Designing a minibinder against an Hpt domain-containing protein

A lone histidine stands among the leucines, isoleucines and charged side chains of a mostly helical site on the target, an Hpt domain-containing protein from Flavobacterium sp. Every structure and binding outcome described here is computed, not measured.

The target sequence, possibly one domain of the protein, is: MEELPNLDYFNQIADGDETIVNTLISILKSEFPQQIESYNQNILEANYIEAAEAVHKLKHKVGLLGLEKGHNVANDYEHCLREHNLQNKNEFEAILKNITNFIQKL

The starting binder, 75 residues long, is: SFFFASLSPEERAIFRRALRPPASSSLADLAARLDGVEVEEEEDDTEEEKEEKEEMKRRLRAAIREMRAILRMLQ

Predicted starting complex, target first:
Amino acid sequence: MEELPNLDYFNQIADGDETIVNTLISILKSEFPQQIESYNQNILEANYIEAAEAVHKLKHKVGLLGLEKGHNVANDYEHCLREHNLQNKNEFEAILKNITNFIQKL
Amino acid sequence: SFFFASLSPEERAIFRRALRPPASSSLADLAARLDGVEVEEEEDDTEEEKEEKEEMKRRLRAAIREMRAILRMLQ
Repeated sequence: MEELPNLDYFNQIADGDETIVNTLISILKSEFPQQIESYNQNILEANYIEAAEAVHKLKHKVGLLGLEKGHNVANDYEHCLREHNLQNKNEFEAILKNITNFIQKL
Repeated sequence: SFFFASLSPEERAIFRRALRPPASSSLADLAARLDGVEVEEEEDDTEEEKEEKEEMKRRLRAAIREMRAILRMLQ
């Protein structure tokens, strides 16, 4: 996966208004870690249906940060988890790490 | 595609006021402010002005719906 997380979509929505962009960033910074924690806990406990629900929420954020291929990976992983299959786990978790690093620098 | 970019400068100003946070805004407060957006009507508006304000309301409602969808994705 060679694409990088970015704020192009947030900037397009805001059309030059820094308050709108900062509001969206603030919400993302608050919500994203909680959803990662939910995902991690459910994976640890082998609650794969609940993990898939966490992935469903996380994939929307992946998409909002401009990761089209990453969104497809997350979508496929969500379906795998609903079938108790961990295919794509490492690729999905690498995407989460990239987003986490990106958000920390905002 | 980009709902906010299709708004006029006046419409953008209305929309931005709803999104500008007070110091302790919650996500619920933001959603409520978006739902409360209104276009002021005047009794001496011409028929052309009334039609223009109705079009403005339609565009703002569409932009608010899209923003609420984004906020749900961020929850």

Each variant is made from the best design so far, called the incumbent, and compared with it. Mutations are always in the binder.

Are L74A and Q75R together predicted to leave binding intact?

Result: No, they impair it. In the starting design, L74 on helix 3 rests against target I27, L28 and L64, while the backbone of the terminal Q75 hydrogen-bonds to target K61. The variant has no reliable pose. Alanine probably leaves that hydrophobic patch underfilled, though the arginine may share the blame.

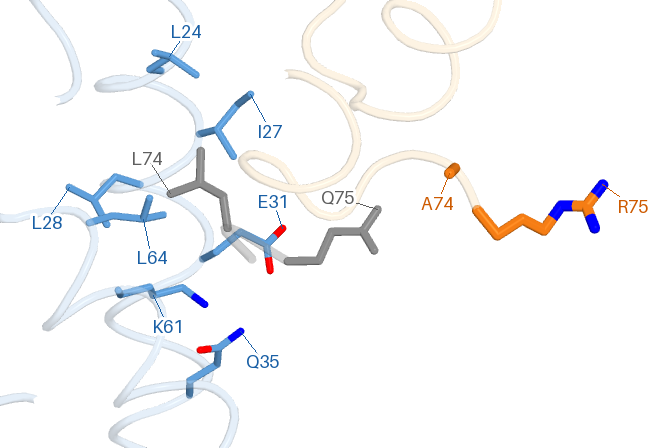
L74A and Q75R are laid onto the earlier pose near target I27, L28, K61 and L64, with old side chains gray, new ones orange and target residues blue. In every panel, a dashed line is a polar contact in that particular model; the text follows the consensus of the predictions, so the two can differ.

How would you describe the predicted impact of F4N with I70M on binding?

Result: Negative, most likely. Binder F4, in the opening loop, touches target I13 and I20, and I70 on helix 3 also meets target I13. The variant cannot be placed with confidence. A small, polar asparagine seems a poor match for these isoleucines, but its effect is not isolated.

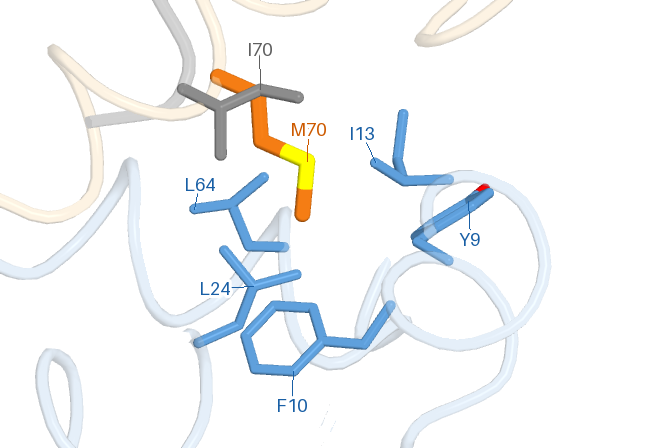
I70M is shown with target Y9, F10, I13, L24 and L64.

Does the L27I, L71H variant show enhanced predicted affinity over the incumbent?

Result: No, diminished, so the starting design stays. Binder L27 on helix 2 lies against target I27, which binder L71 on helix 3 only grazes. No dependable pose emerges to show whether the altered branching or the more polar histidine is responsible.

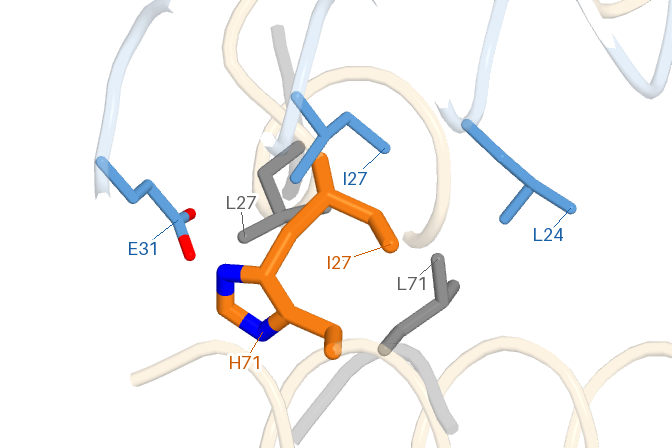
L27I and L71H appear beside target L24, I27 and E31.

Is the L30Y, M73L variant predicted to be an improvement on the incumbent?

Result: Yes, an improvement, and both mutations carry forward. On helix 2, Y30 keeps the leucine's contact with target I27 and also reaches T23. On helix 3, L73 meets target H60 and L64 as methionine does. Binder L19 loses touch with target I20. The tyrosine's longer reach or the leucine's lower flexibility could account for the gain.

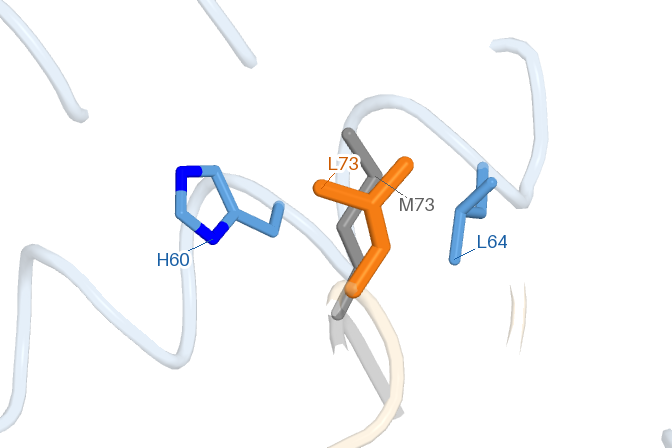
M73L is shown with target H60 and L64.

Would the L27Y, L73M variant be expected to outcompete the incumbent for the target?

Result: Plausibly not; they look evenly matched, and the incumbent stays. Binder L27 touches target I27 and E31, whereas Y27 keeps only E31, adding a backbone hydrogen bond to it. M73 holds target L64 but drops H60. Elsewhere, binder F4 gains target A14 and binder L74 gains target L24, so gains and losses may cancel.

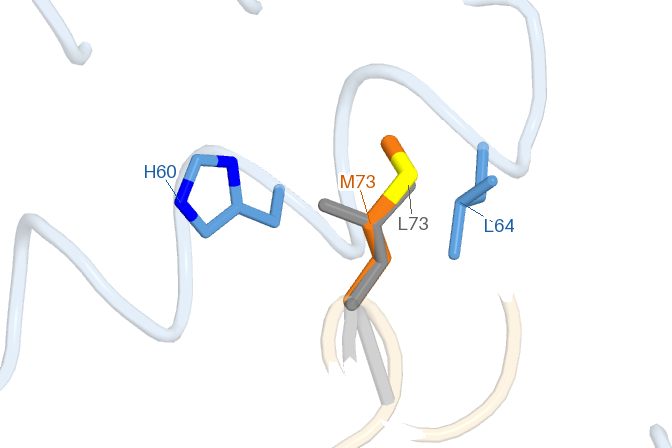
L73M appears beside target H60 and L64.

For the R20H, L74H variant, in which direction does predicted binding move, if at all?

Result: Sharply downward. Binder R20, in a loop, only brushes target T19, while L74 sits against target I27, L28 and L64 and makes a backbone hydrogen bond to K61. The variant finds no convincing pose. A polar ring in that greasy patch is the likelier cause, although the mutations are not tested separately.

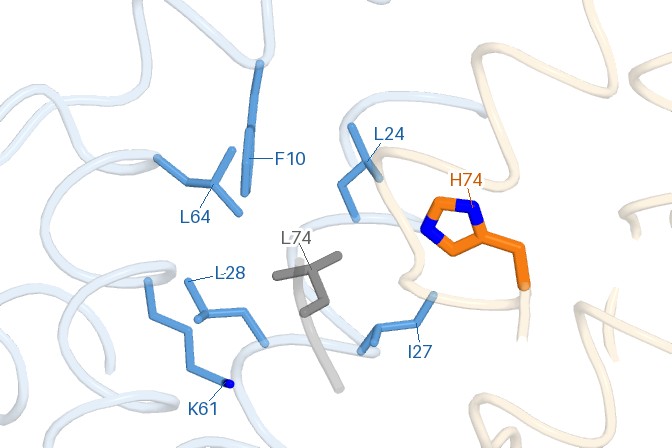
L74H is laid onto the earlier pose among target L24, I27, L28, K61 and L64.

Is F4Y predicted to leave binding intact?

Result: Yes, and it improves it greatly, making this variant the incumbent. Where F4 touches only target I20, Y4 lies against A14, D17 and I20 and hydrogen-bonds to D17. Binder L19 also gains target T23. The mutation adds just a hydroxyl, which probably anchors the loop to the aspartate while the ring keeps its nonpolar contact.

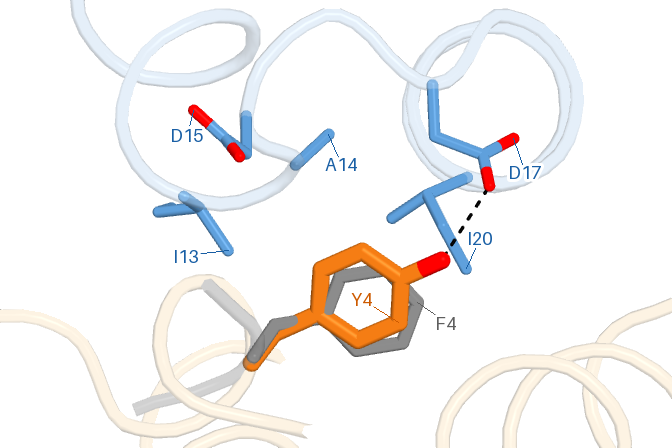
F4Y is shown with target I13, A14, D15, D17 and I20.

How would you describe the predicted impact of Y4F with L27F?

Result: Strongly negative, most likely. Binder F4 gives up target A14, D17 and I20, including the hydrogen bond, and meets I13 instead. F27 adds target L24, L28 and K61, plus a backbone hydrogen bond to E31, but binder R16, L19 and L73 lose target T19, T23 and L64, respectively. The extra contacts on helix 2 apparently cannot offset these losses.

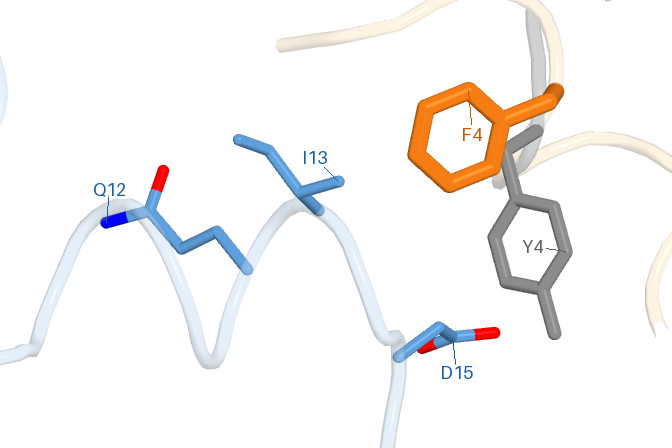
Y4F is shown near target Q12, I13 and D15, with the old binder laid onto the new pose.

Does the Y30W variant show enhanced computed affinity over the incumbent?

Result: No, diminished. Binder Y30 spans target T23 and I27, but W30 reaches only I27. Binder R16 also stops packing against target D17, and binder L19 loses its backbone hydrogen bond to target T23. The bulkier ring may nudge helix 1 out of position.

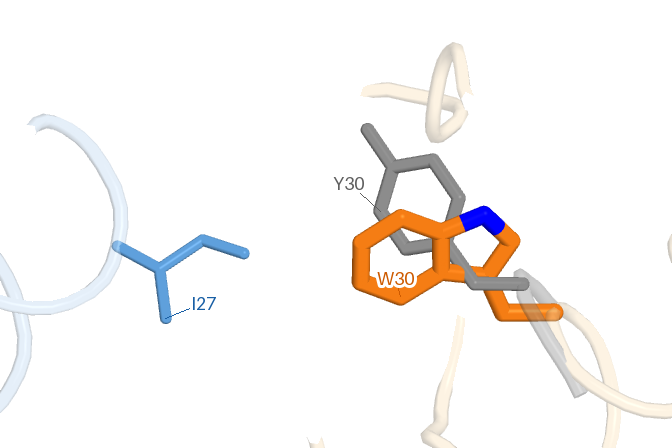
Y30W is shown beside target I27, with the old binder laid onto the new pose.

Is the I70L variant predicted to improve on the incumbent?

Result: No, they are roughly equal, and I70 stays. Leucine keeps the contact with target I13 and extends from helix 3 to target L24 and L64. The contacts do not explain why this broader packing brings no benefit.

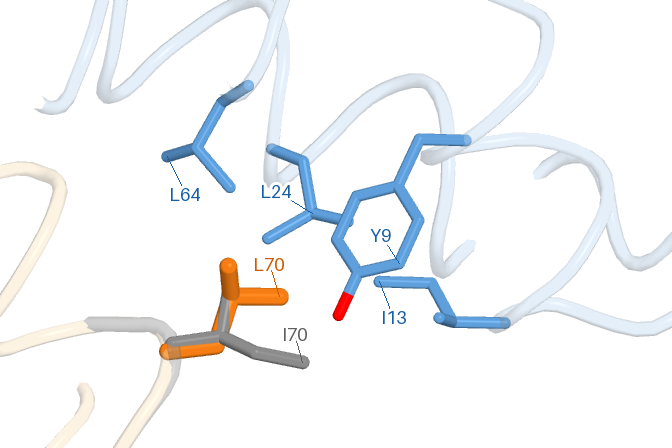
I70L appears among target Y9, I13, L24 and L64.

Would the F2L variant be expected to outcompete the incumbent?

Result: No, plausibly it would lose. In the opening loop, binder F2 covers target Y9, Q12 and I13. Leucine retains Q12 and I13 but misses Y9, and binder L19 no longer packs against target T23. A broad aromatic ring probably covers this stretch of target helix better.

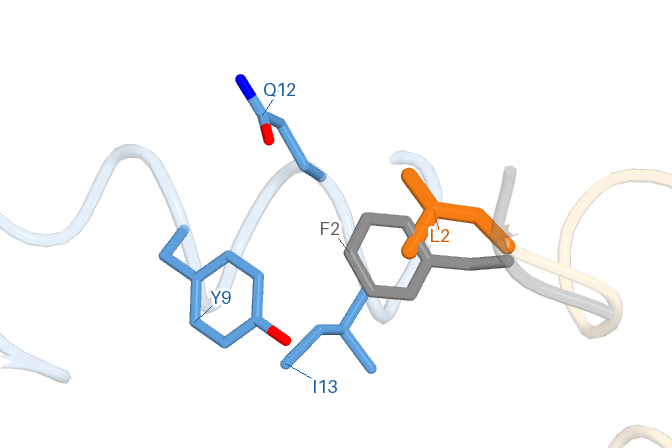
F2L is shown with target Y9, Q12 and I13.

For the F2Y, Y4L variant, which way does modelled binding shift, if at all?

Result: Downward: binding deteriorates. Binder Y2 makes no lasting contact in place of those with target Y9, Q12 and I13. L4 keeps target A14 but loses I20 and D17, hydrogen bond included, and binder A5 parts from target D15. The whole loop seems to loosen, and either mutation could contribute.

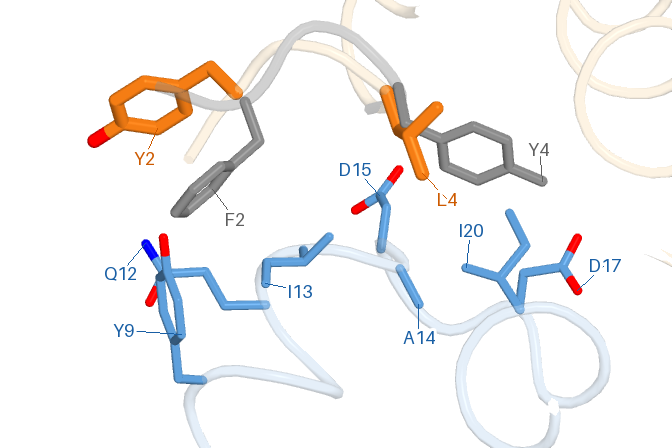
F2Y and Y4L appear with target Y9, Q12, I13, A14, D17 and I20.

Are P22V and L27P together predicted to leave binding intact?

Result: Yes, and they improve it, so both carry forward. Binder loop position 22 has no stable contact before or after, and P27 meets target I27 and E31 just as leucine does. Binder I70 gains target Y9, while binder L19 loses packing against target T23. These contacts hardly explain the gain. Proline may steady the start of helix 2, or valine may let the preceding loop relax.

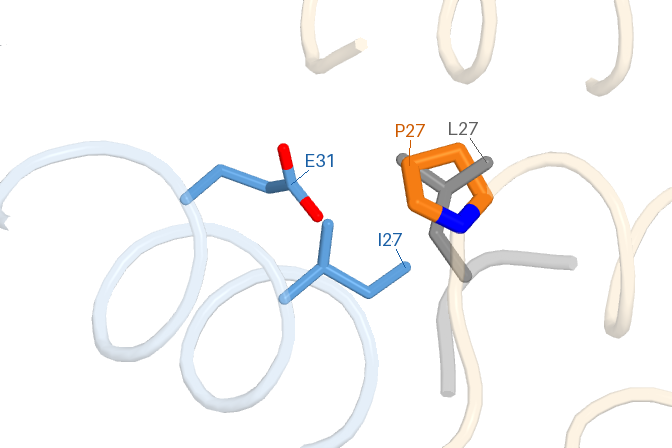
L27P is shown with target I27 and E31.

How would you describe the expected impact of Y4F with S26D on binding?

Result: Negative, most likely. Binder F4 keeps target A14, D17 and I20 and adds D15, but lacks the hydrogen bond to D17. Binder loop position 26 makes no persistent contact either way. Binder S25 gains a hydrogen bond to the target's own S26, and binder P21 loses target T23. Given the effect of F4Y alone, the missing hydroxyl is the leading suspect.

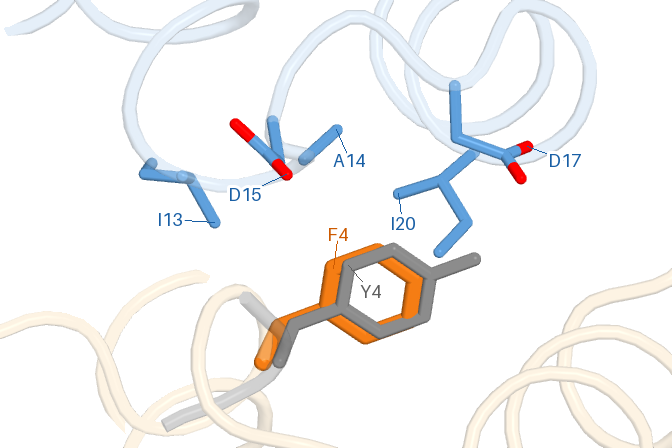
Y4F appears beside target A14, D15, D17 and I20.

Does the E66Q variant show enhanced predicted affinity over the incumbent?

Result: No, comparable, and it is not kept. Neither glutamate nor glutamine at this helix 3 position consistently touches the target, so the charge seems to matter little.

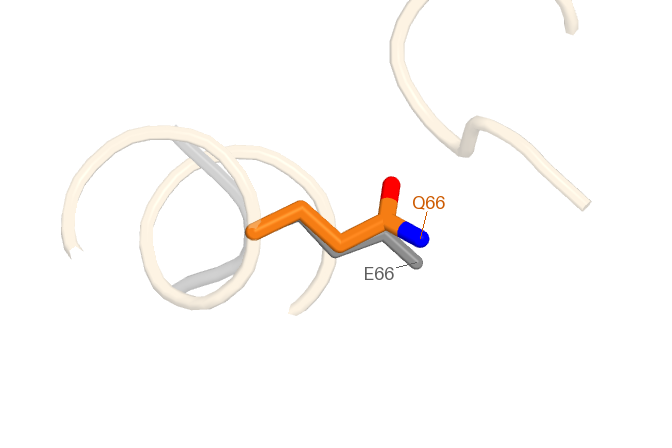
E66Q is shown with no target residue close enough to draw.

Is the D35E variant predicted to be an improvement on the incumbent?

Result: No, roughly equal, so D35 stays. The mutation lengthens an acidic side chain on helix 2, and neither version engages the target, which probably explains the indifference.

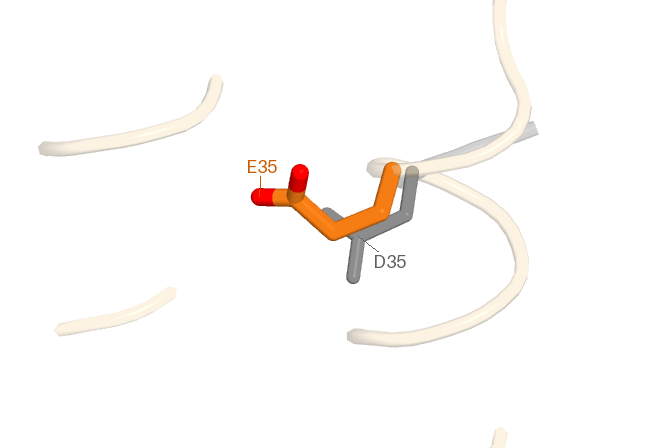
D35E appears without any target residue near enough to include.

Would the R12K, I70L variant be expected to outcompete the incumbent?

Result: Plausibly not; they look evenly matched, and neither mutation is kept. On helix 1, lysine preserves arginine's salt bridge to target D15, suggesting that either positive charge serves. Binder L70 keeps target I13 and trades Y9 for L24 and L64, while binder E66 picks up target I13.

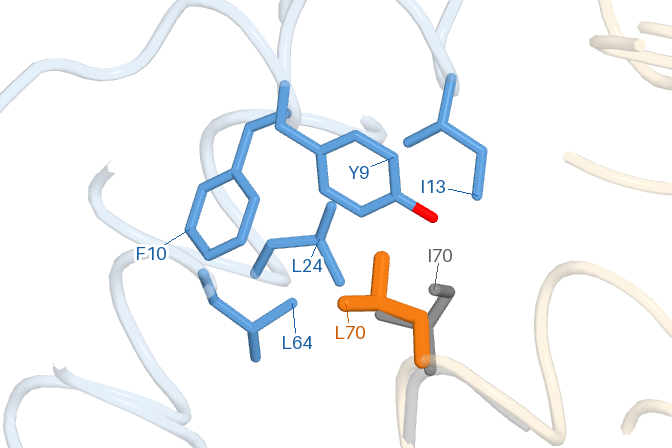
I70L is shown among target Y9, F10, I13, L24 and L64.

For the R20E, E66Q variant, what is the direction of any change in predicted binding?

Result: There is no directional change, and the incumbent stays. Binder position 20 skims target T19 and T23 with either charge, and position 66 still has no regular partner. Binder P21 loses target T23 at no evident cost. Both mutated positions appear peripheral.

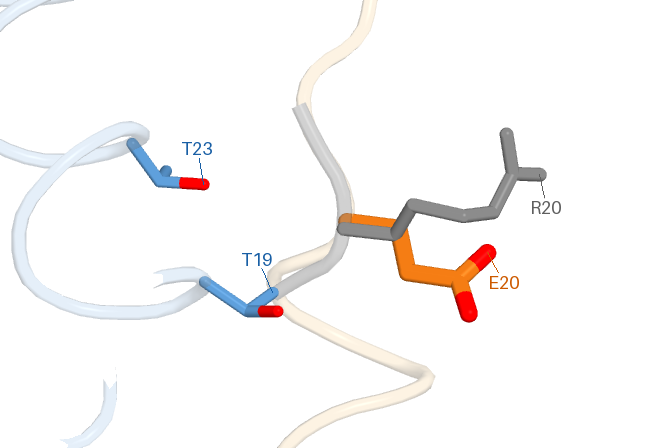
R20E appears beside target T19 and T23.

The best design overall carries F4Y, P22V, L27P, L30Y and M73L. It is predicted to bind far better than the starting design, with a confidently modelled interface.

Its sequence is: SFFYASLSPEERAIFRRALRPVASSSPADYAARLDGVEVEEEEDDTEEEKEEKEEMKRRLRAAIREMRAILRLLQ

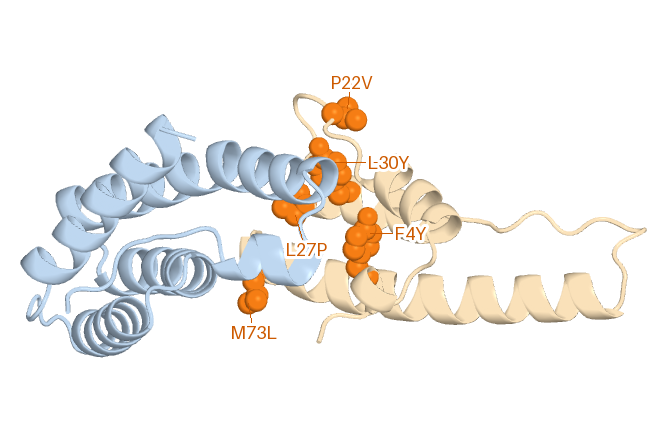
The whole final complex is shown with the target pale blue, the binder pale orange and the side chains that differ from the start as orange spheres.

What does this target want from a binder? The predictions most clearly favor tyrosine at binder position 4, packing against target A14 and I20 and hydrogen-bonding to D17. They prefer phenylalanine to leucine at position 2, beside target I13, and tyrosine to tryptophan at position 30, across target T23 and I27. The favored design keeps positive charges at positions 12 and 16 opposite target D15 and D17, with nonpolar F15 and L19 against target I20.

On helix 3, the predictions favor aliphatic side chains: isoleucine or leucine at 70, leucine at 73 against target H60 and L64, and leucine at 74 against target I27, L28 and L64. The support for positions 73 and 74, like that for V22 with P27, comes only from paired mutations. The predictions argue against removing the hydroxyl at 4, enlarging the ring at 30 and, less certainly, putting a small or polar residue at 74. They offer little reward for the changes tried at positions 20, 35 and 66, or for simply adding contacts.